# Substitutions in a minibinder against a Mycoplasma DUF1934 protein

The target is a DUF1934 domain-containing protein from Mycoplasma struthionis: MYLKYLLLSSNQNIEPSFESDYLKYTEETEGEFIVIKYKDLENNEASLRVSNNEAQIIFNGNKMDLALKRKVSNTFYFGEIKITFDCFLTSIVVKNKIIELNYDLLQNDTIIVSNIARFEFYKEKGGQLK

The starting design is a minibinder of 75 residues: NERFENASPFQQYLVRLAARALKFFLAEAQRLRDAGDEELEDELERTLEQAREQARAGLRWLYGEDVDPDVAARN

The two are predicted to dock like this:
Amino acid sequence: MYLKYLLLSSNQNIEPSFESDYLKYTEETEGEFIVIKYKDLENNEASLRVSNNEAQIIFNGNKMDLALKRKVSNTFYFGEIKITFDCFLTSIVVKNKIIELNYDLLQNDTIIVSNIARFEFYKEKGGQLK
Amino acid sequence: NERFENASPFQQYLVRLAARALKFFLAEAQRLRDAGDEELEDELERTLEQAREQARAGLRWLYGEDVDPDVAARN
């Protein structure tokens, strides 16, 4: 059981997207949430927690909170650096083999970039979507 | 620089987004000055200073240099 995650940006000429390798994962249900846990390529704990109206992505000691049609301020830390954006989740898509989150990153109510965070689920490495 | 070599793809992405935000708000400020040579509104000035701070910190972390973020953002 493997996932790939992809980050796709609205302007790939300026904001290049990226794609993971196949990563082992576990899936749980917590009330209305689907909870996906995995380790990234640097062996850090990561997770996706998603419902019909909100989501949380945890990666490398950071978290991004997202709420459908509502701004949520997120601060990202690495070293002594912090970078803050407001995040506005525009859609959540939960399908059998795909979870997609569409969200905007804003500063001063200005959209800086629109992203798609996409999680694809596979039975086998290099296989078809599960 | 060692910091650049150790940056994850997501960390690099965030630094580039900080620089993009600064570039956007510098252009907005210039447009307003060209239109009326007015002092910027307080909120835009705060946004510019925050964007400068984030871009300067990210560029220093990524390249190991303290570059002028306004100059870097225009390139």

The site is built mainly from the target's strands. Phe59, Phe76, Phe78, Ile81, Ile83, Phe85 and Ile112 offer a broad nonpolar surface, accompanied by polar residues such as Ser9, Gln107, Asn108 and Asn115. The binder meets it with its second helix, which supplies contacts from Phe10 to Phe25, and its third, which supplies those from Glu43 to Trp61.

All structures and changes in binding described here come from computation, not experiment. Each mutant is made from the best design so far, the incumbent, and compared with it.

## G58F

Gly58, in the binder's third helix, only grazes the target's Ile81. With phenylalanine in its place, the mutant is less likely to bind, by the model, and the starting design stays. No reliable bound arrangement emerges, so it is only a guess that this version of the binder struggles to accommodate the ring.

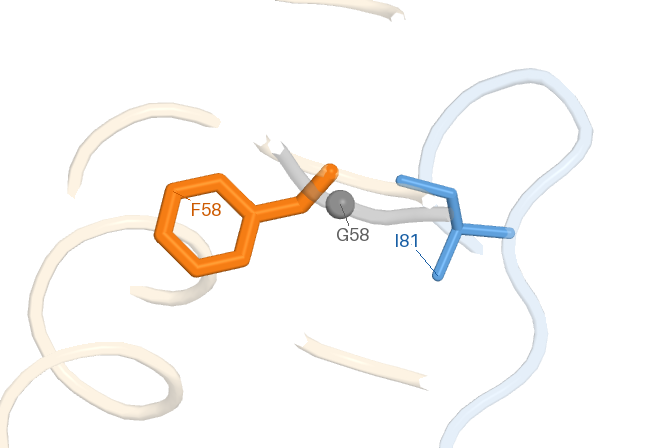
G58F beside target Ile81, with the old side chain in gray, the new one in orange and the target's residues in blue. Only one of the repeated predictions is pictured each time, with dashes for its possible hydrogen bonds; the description keeps to bonds found in a majority of the models.

## Q54E

Gln54, also in the third helix, lies against the target's Ile83 and hydrogen-bonds to the backbone of Thr84. The model rates the glutamate mutant less likely to bind, and it is set aside. Its position on the target is uncertain. Glutamate keeps glutamine's shape but adds a charge, which may be poorly compensated in this setting.

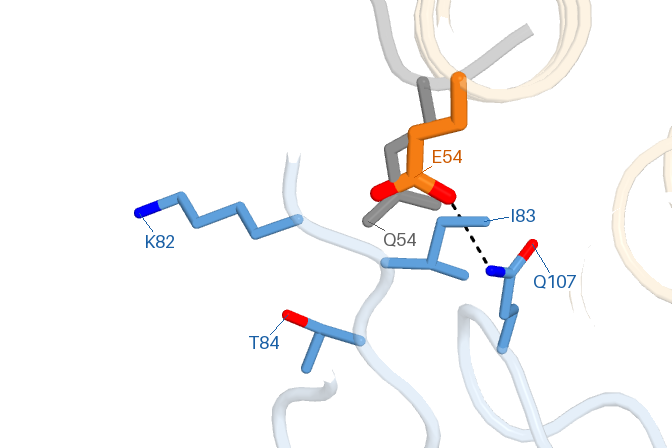
Q54E with target Lys82, Ile83, Thr84 and Gln107.

## L17Y, F25S and W61L

These substitutions span both binding helices. In the second, Leu17 contacts the target's Phe85, Leu105 and Val113, while Phe25 covers Gln107, Asn108, Thr110 and Ile112. In the third, Trp61 rests on target Phe78 and Ile81.

Predicted binding becomes less likely, and none of the three is kept. The model finds no convincing complex. Tyrosine may crowd a nonpolar patch, and serine and leucine offer less surface than the rings they replace, but the effects cannot be separated.

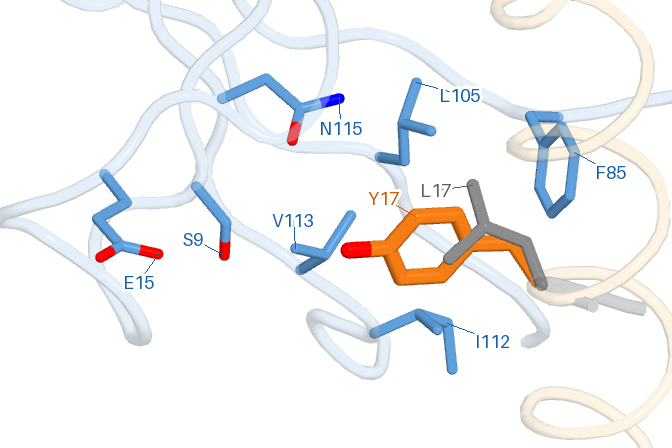
L17Y among target residues including Phe85, Leu105, Ile112 and Val113.

## V15K

Lysine replaces Val15, a second-helix residue that touches the target's Phe78. This mutant is less likely to bind, by the model, and is dropped. It cannot be placed with confidence; plausibly, a long, charged side chain is a poor replacement for a compact hydrocarbon beside the target's ring.

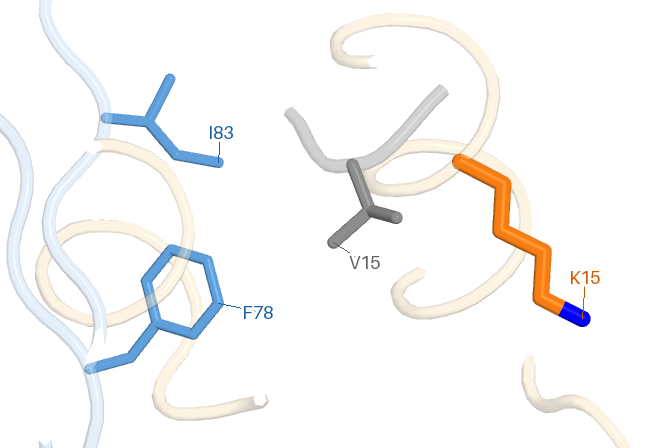
V15K, laid onto the earlier design's pose, near target Phe78 and Ile83.

## R20K

Arg20, in the second helix, leans on the target's Ile112 and hydrogen-bonds to its backbone. Lysine leaves the predicted likelihood of binding about the same, so the incumbent keeps arginine. Lys20 lacks the hydrogen bond but touches target Ile14 as well as Ile112, and the added contact may offset the loss.

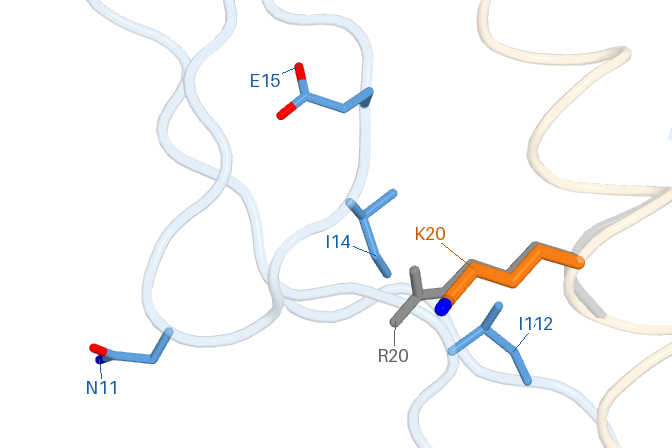
R20K with target Asn11, Ile14, Glu15 and Ile112.

## L14E

Leu14 reaches from the second helix to the target's Phe76 and Phe78. Changing it to glutamate makes binding less likely in the model, and leucine stays. No dependable complex is found. The probable cost is that of drawing a carboxylate out of water and setting it against two nonpolar rings.

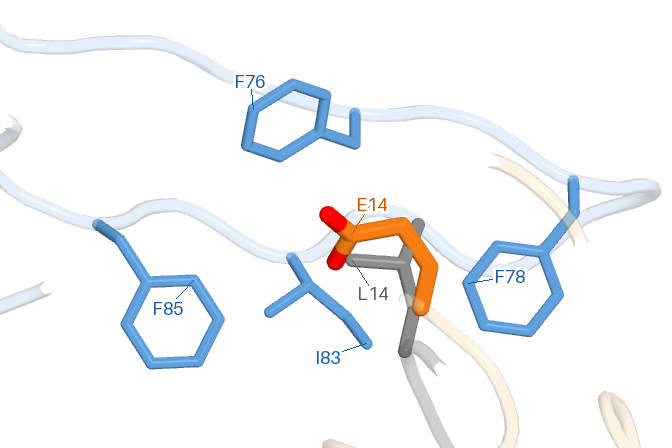
L14E with target Phe76, Phe78, Ile83 and Phe85.

## A55F

Ala55 sits in the third helix and has no lasting contact with the target. The phenylalanine mutant is more likely to bind, by the model, and becomes the incumbent.

Phe55 has no lasting target contact either. Elsewhere, binder Gln54 trades its hydrogen bond with the target's Thr84 backbone for one with Gln107, and binder Glu43 leaves target Asn108. These shifts do not clearly explain the gain. The ring may act indirectly, by altering how the binder's helices sit together.

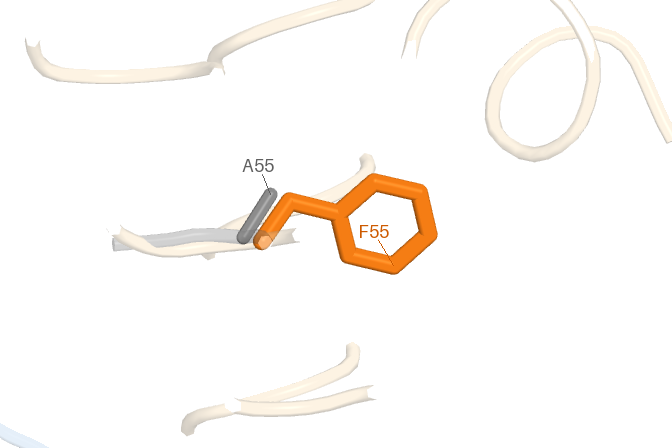
A55F, with no target residue close enough to be drawn.

## Q54E alongside Phe55

The binder's Gln54 now touches target Ile83 and hydrogen-bonds to Gln107. Glutamate again gives a mutant predicted to be less likely to bind, and the incumbent stands. Yet Glu54 keeps both contacts and adds a hydrogen bond to the Thr84 backbone, while binder Phe24 gains contact with target Thr110. The contacts do not account for the decline; the cost of partly burying a charge may outweigh them here.

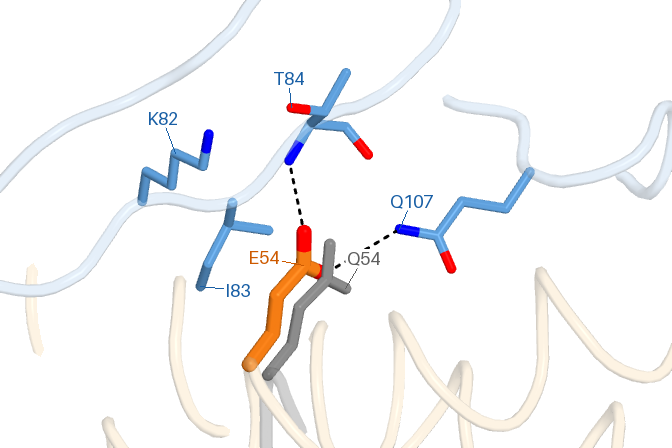
Q54E and the neighboring target residues Lys82, Ile83, Thr84 and Gln107.

## Q11E

Gln11, early in the second helix, lies against the target's Phe78. By the model, a glutamate here is about as likely to bind, and the substitution is not adopted. Glu11 still meets Phe78, which suggests that the contact relies on the carbon stem common to both side chains.

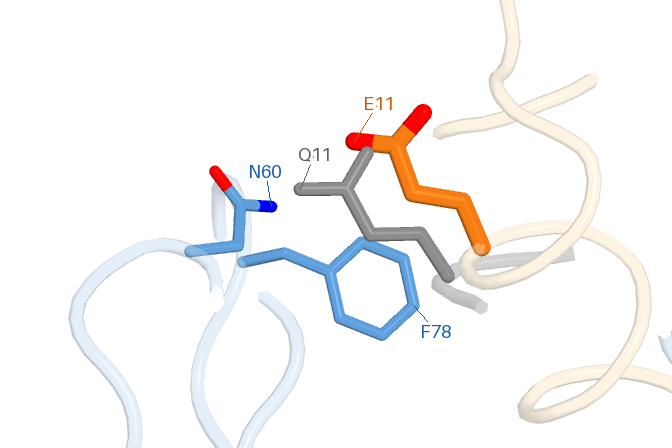
Q11E beside target Asn60 and Phe78.

## F10E

The adjacent binder residue, Phe10, nestles against the target's Phe59 and Phe76. With glutamate there, the model judges binding less likely, and phenylalanine remains. The mutant has no well-defined placement. The substitution presumably breaks up an aromatic cluster and leaves a charge facing hydrocarbon.

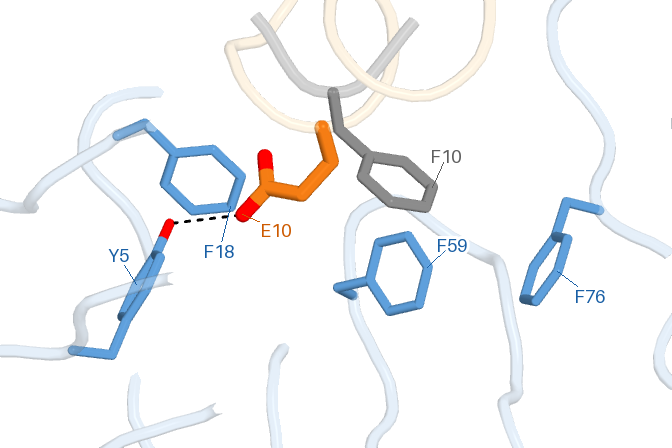
F10E with target Tyr5, Phe18, Phe59 and Phe76.

## G58F alongside Phe55

Phenylalanine again replaces the binder's Gly58, which still only brushes target Ile81. This time the mutant is more likely to bind, by the model, and it takes over as incumbent.

Phe58 lies across target Phe78 and Ile81. Binder Leu14, Gln54 and Trp61 lose their respective contacts with target Phe78, Gln107 and Gly79, but the ring appears to compensate. This mutant differs from the earlier G58F mutant only by Phe55, so the benefit depends on that residue, perhaps through the way it positions the third helix.

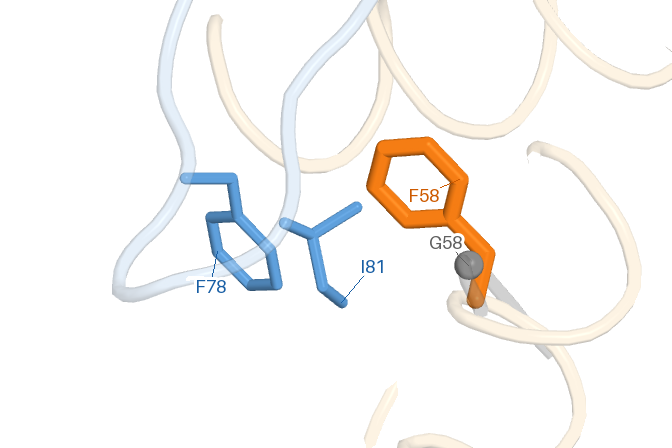
G58F with target Phe78 and Ile81.

## Q11E, F24L and F25H

All three substitutions fall in the second helix. Gln11 touches target Phe78, Phe24 makes only glancing contact with target Ile111 and Ile112, and Phe25 spreads over target Gln107, Asn108, Thr110 and Ile112. The model finds this mutant far more likely to bind, and all three are carried forward.

Glu11 stays on Phe78, Leu24 settles against Ile112, and His25 both touches Gln107 and hydrogen-bonds to it. Leucine may fit its neighbor more snugly, and histidine may suit this polar part of the site. Q11E alone made little difference earlier, which points toward the other two, but neither is tested separately.

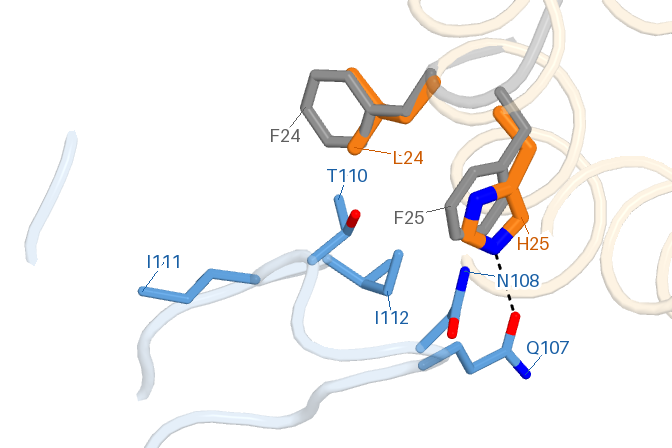
F25H and F24L with target Gln107, Asn108, Thr110, Ile111 and Ile112.

## F58T

Threonine replaces the binder's Phe58, which spans target Phe78 and Ile81. Binding is predicted to be about as likely as before, and the incumbent keeps phenylalanine.

Thr58 reaches only Ile81. Binder Leu14 and Trp61 gain contact with target Phe78 and Ile81 respectively, and binder Gln54 recovers its hydrogen bond to target Gln107, although binder Ala57 leaves Ile81. The neighbors seem able to make up for the missing ring.

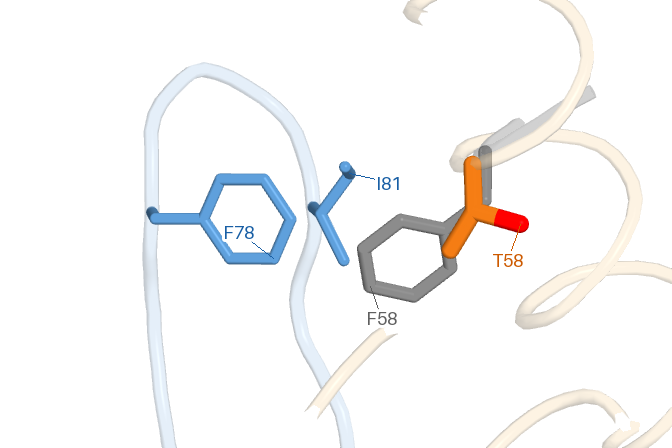
F58T beside target Phe78 and Ile81.

## R20P

The binder's Arg20 now rests on target Ile14 and Ile112 and still hydrogen-bonds to the latter's backbone. The proline mutant is far less likely to bind, by the model, and is discarded. No credible complex results. Since lysine was tolerated without that hydrogen bond, the likelier causes are distortion of the helix by proline and loss of a long side chain.

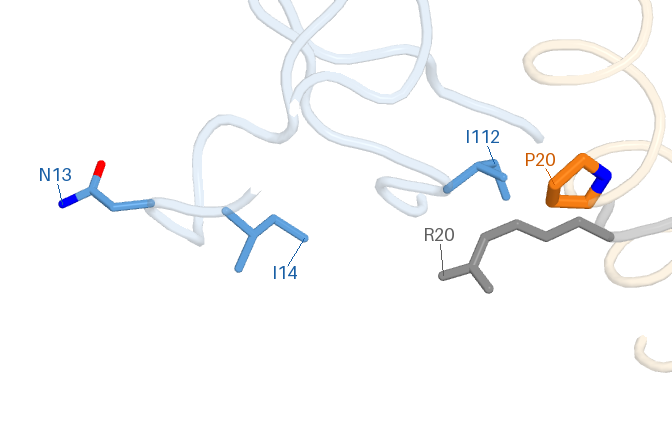
R20P near target Asn13, Ile14 and Ile112.

## F10Y

This substitution adds a hydroxyl to binder Phe10, which now contacts target Phe59, Asn62 and Phe76. The modelled likelihood of binding hardly moves, and Phe10 is retained. Tyr10 touches Phe59 and Asn60 and hydrogen-bonds to Asn62, but both it and binder Leu14 lose target Phe76. A polar gain apparently balances a nonpolar loss.

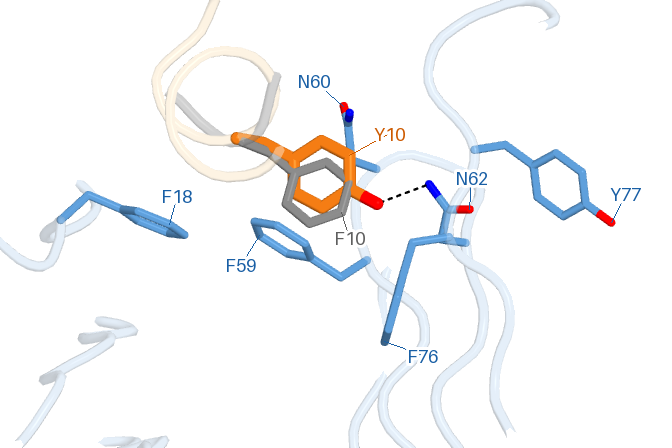
F10Y among target residues including Phe59, Asn60, Asn62 and Phe76.

## Q54E alongside His25 and Phe58

In the present incumbent, Gln54 touches target Ile83 but has no steady hydrogen bond to the target. Glutamate now makes the design more likely to bind, by the model, and is kept.

Glu54 retains Ile83 and hydrogen-bonds to the Thr84 backbone, while binder Trp61 gains contact with target Ile81. The same hydrogen bond appeared in an earlier, unfavorable Q54E mutant, so it cannot be the whole explanation. One possibility is that the charge pays its way only when the glutamine it replaces lacks a partner.

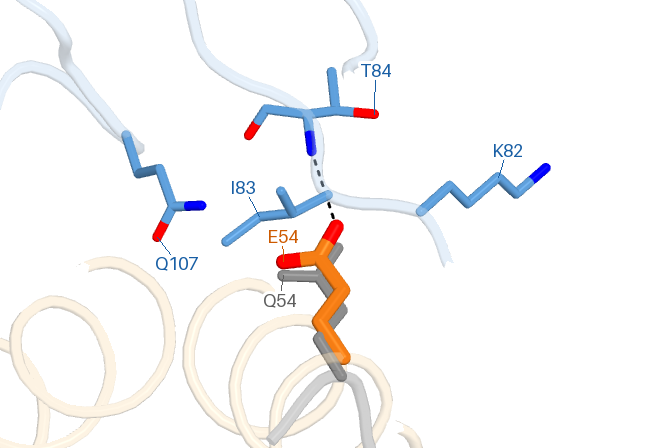
Q54E shown with Lys82, Ile83, Thr84 and Gln107 of the target.

## F58L

Leucine takes the place of binder Phe58, against target Phe78 and Ile81. In the model this mutant is less likely to bind, so the ring stays.

Leu58 touches the same two residues. However, binder Leu14 shifts from target Phe76 to Phe78, and binder Phe10 and Arg20 lose target Asn62 and Ile14 respectively. The smaller threonine was tolerated before Glu54 arrived, so size alone is an unlikely cause; a changed seating of the second helix may matter more.

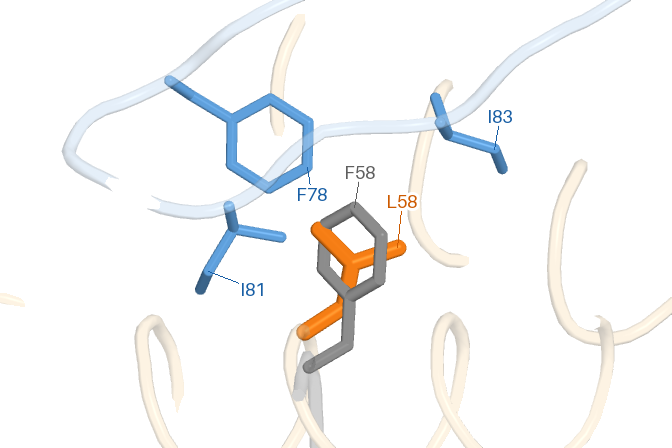
F58L with target Phe78 and Ile81.

## E54F

The binder's Glu54 lies on target Ile83 and hydrogen-bonds to the Thr84 backbone. Phenylalanine makes predicted binding far less likely, and glutamate is retained.

Phe54 touches target Ile81, Lys82 and Ile83 but cannot form the hydrogen bond. Binder Leu14 moves from target Phe76 to Phe78 and binder Leu17 gains target Leu105, while binder Phe10 and Trp61 lose target Asn62 and Ile81. The ring may leave a backbone group unsatisfied and shift the rest of the interface.

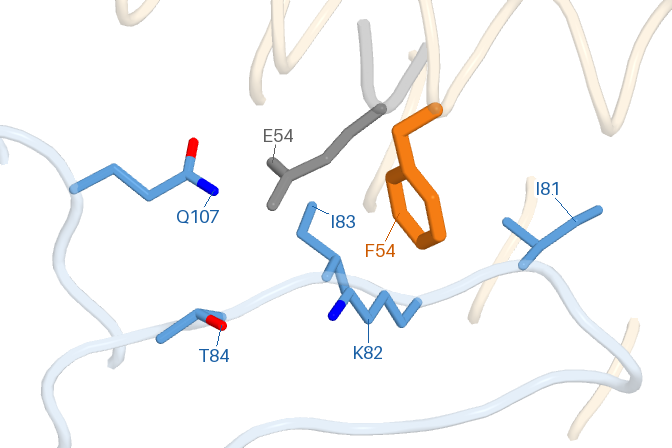
E54F with target Ile81, Lys82, Ile83, Thr84 and Gln107.

## The resulting design and what the target favors

The best design carries Q11E, F24L, F25H, Q54E, A55F and G58F. By the model, it is far more likely to bind than the starting design, and its interface is predicted with confidence.

Its sequence is: NERFENASPFEQYLVRLAARALKLHLAEAQRLRDAGDEELEDELERTLEQAREEFRAFLRWLYGEDVDPDVAARN

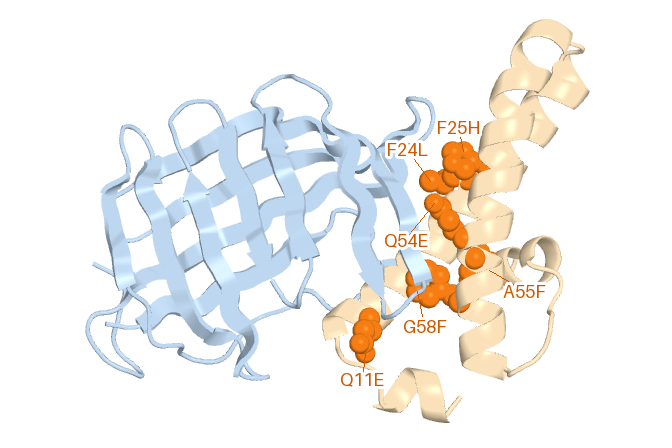
The whole final complex, with the target in pale blue, the binder in pale orange and side chains that differ from the start as orange spheres.

The predictions favor a second helix with a nonpolar face: an aromatic ring at position 10 against target Phe59, and aliphatic residues at 14 and 15. Binder Leu17 covers target Phe85 and Val113, and binder Tyr13 hydrogen-bonds to target Ser9 and Asn115, though neither is varied alone. Near target Ile112, either arginine or lysine serves at position 20. Leu24 and His25, introduced together with Glu11, appear to suit the target's Ile112 and Gln107.

On the third helix, the favored arrangement sets Phe58 and Trp61 over target Phe78 and Ile81, with indirect help from Phe55. Threonine is tolerated at 58 in the one setting tried, whereas leucine is disfavored in another. Position 54 calls for a polar side chain that can lie on target Ile83 and reach a hydrogen-bond partner, with the choice of glutamine or glutamate depending on the rest of the binder.

The predictions argue against glutamate at 10 or 14, lysine at 15, proline at 20 and phenylalanine at 54. They also warn against judging a substitution by its added contacts alone, or by its effect in a single background.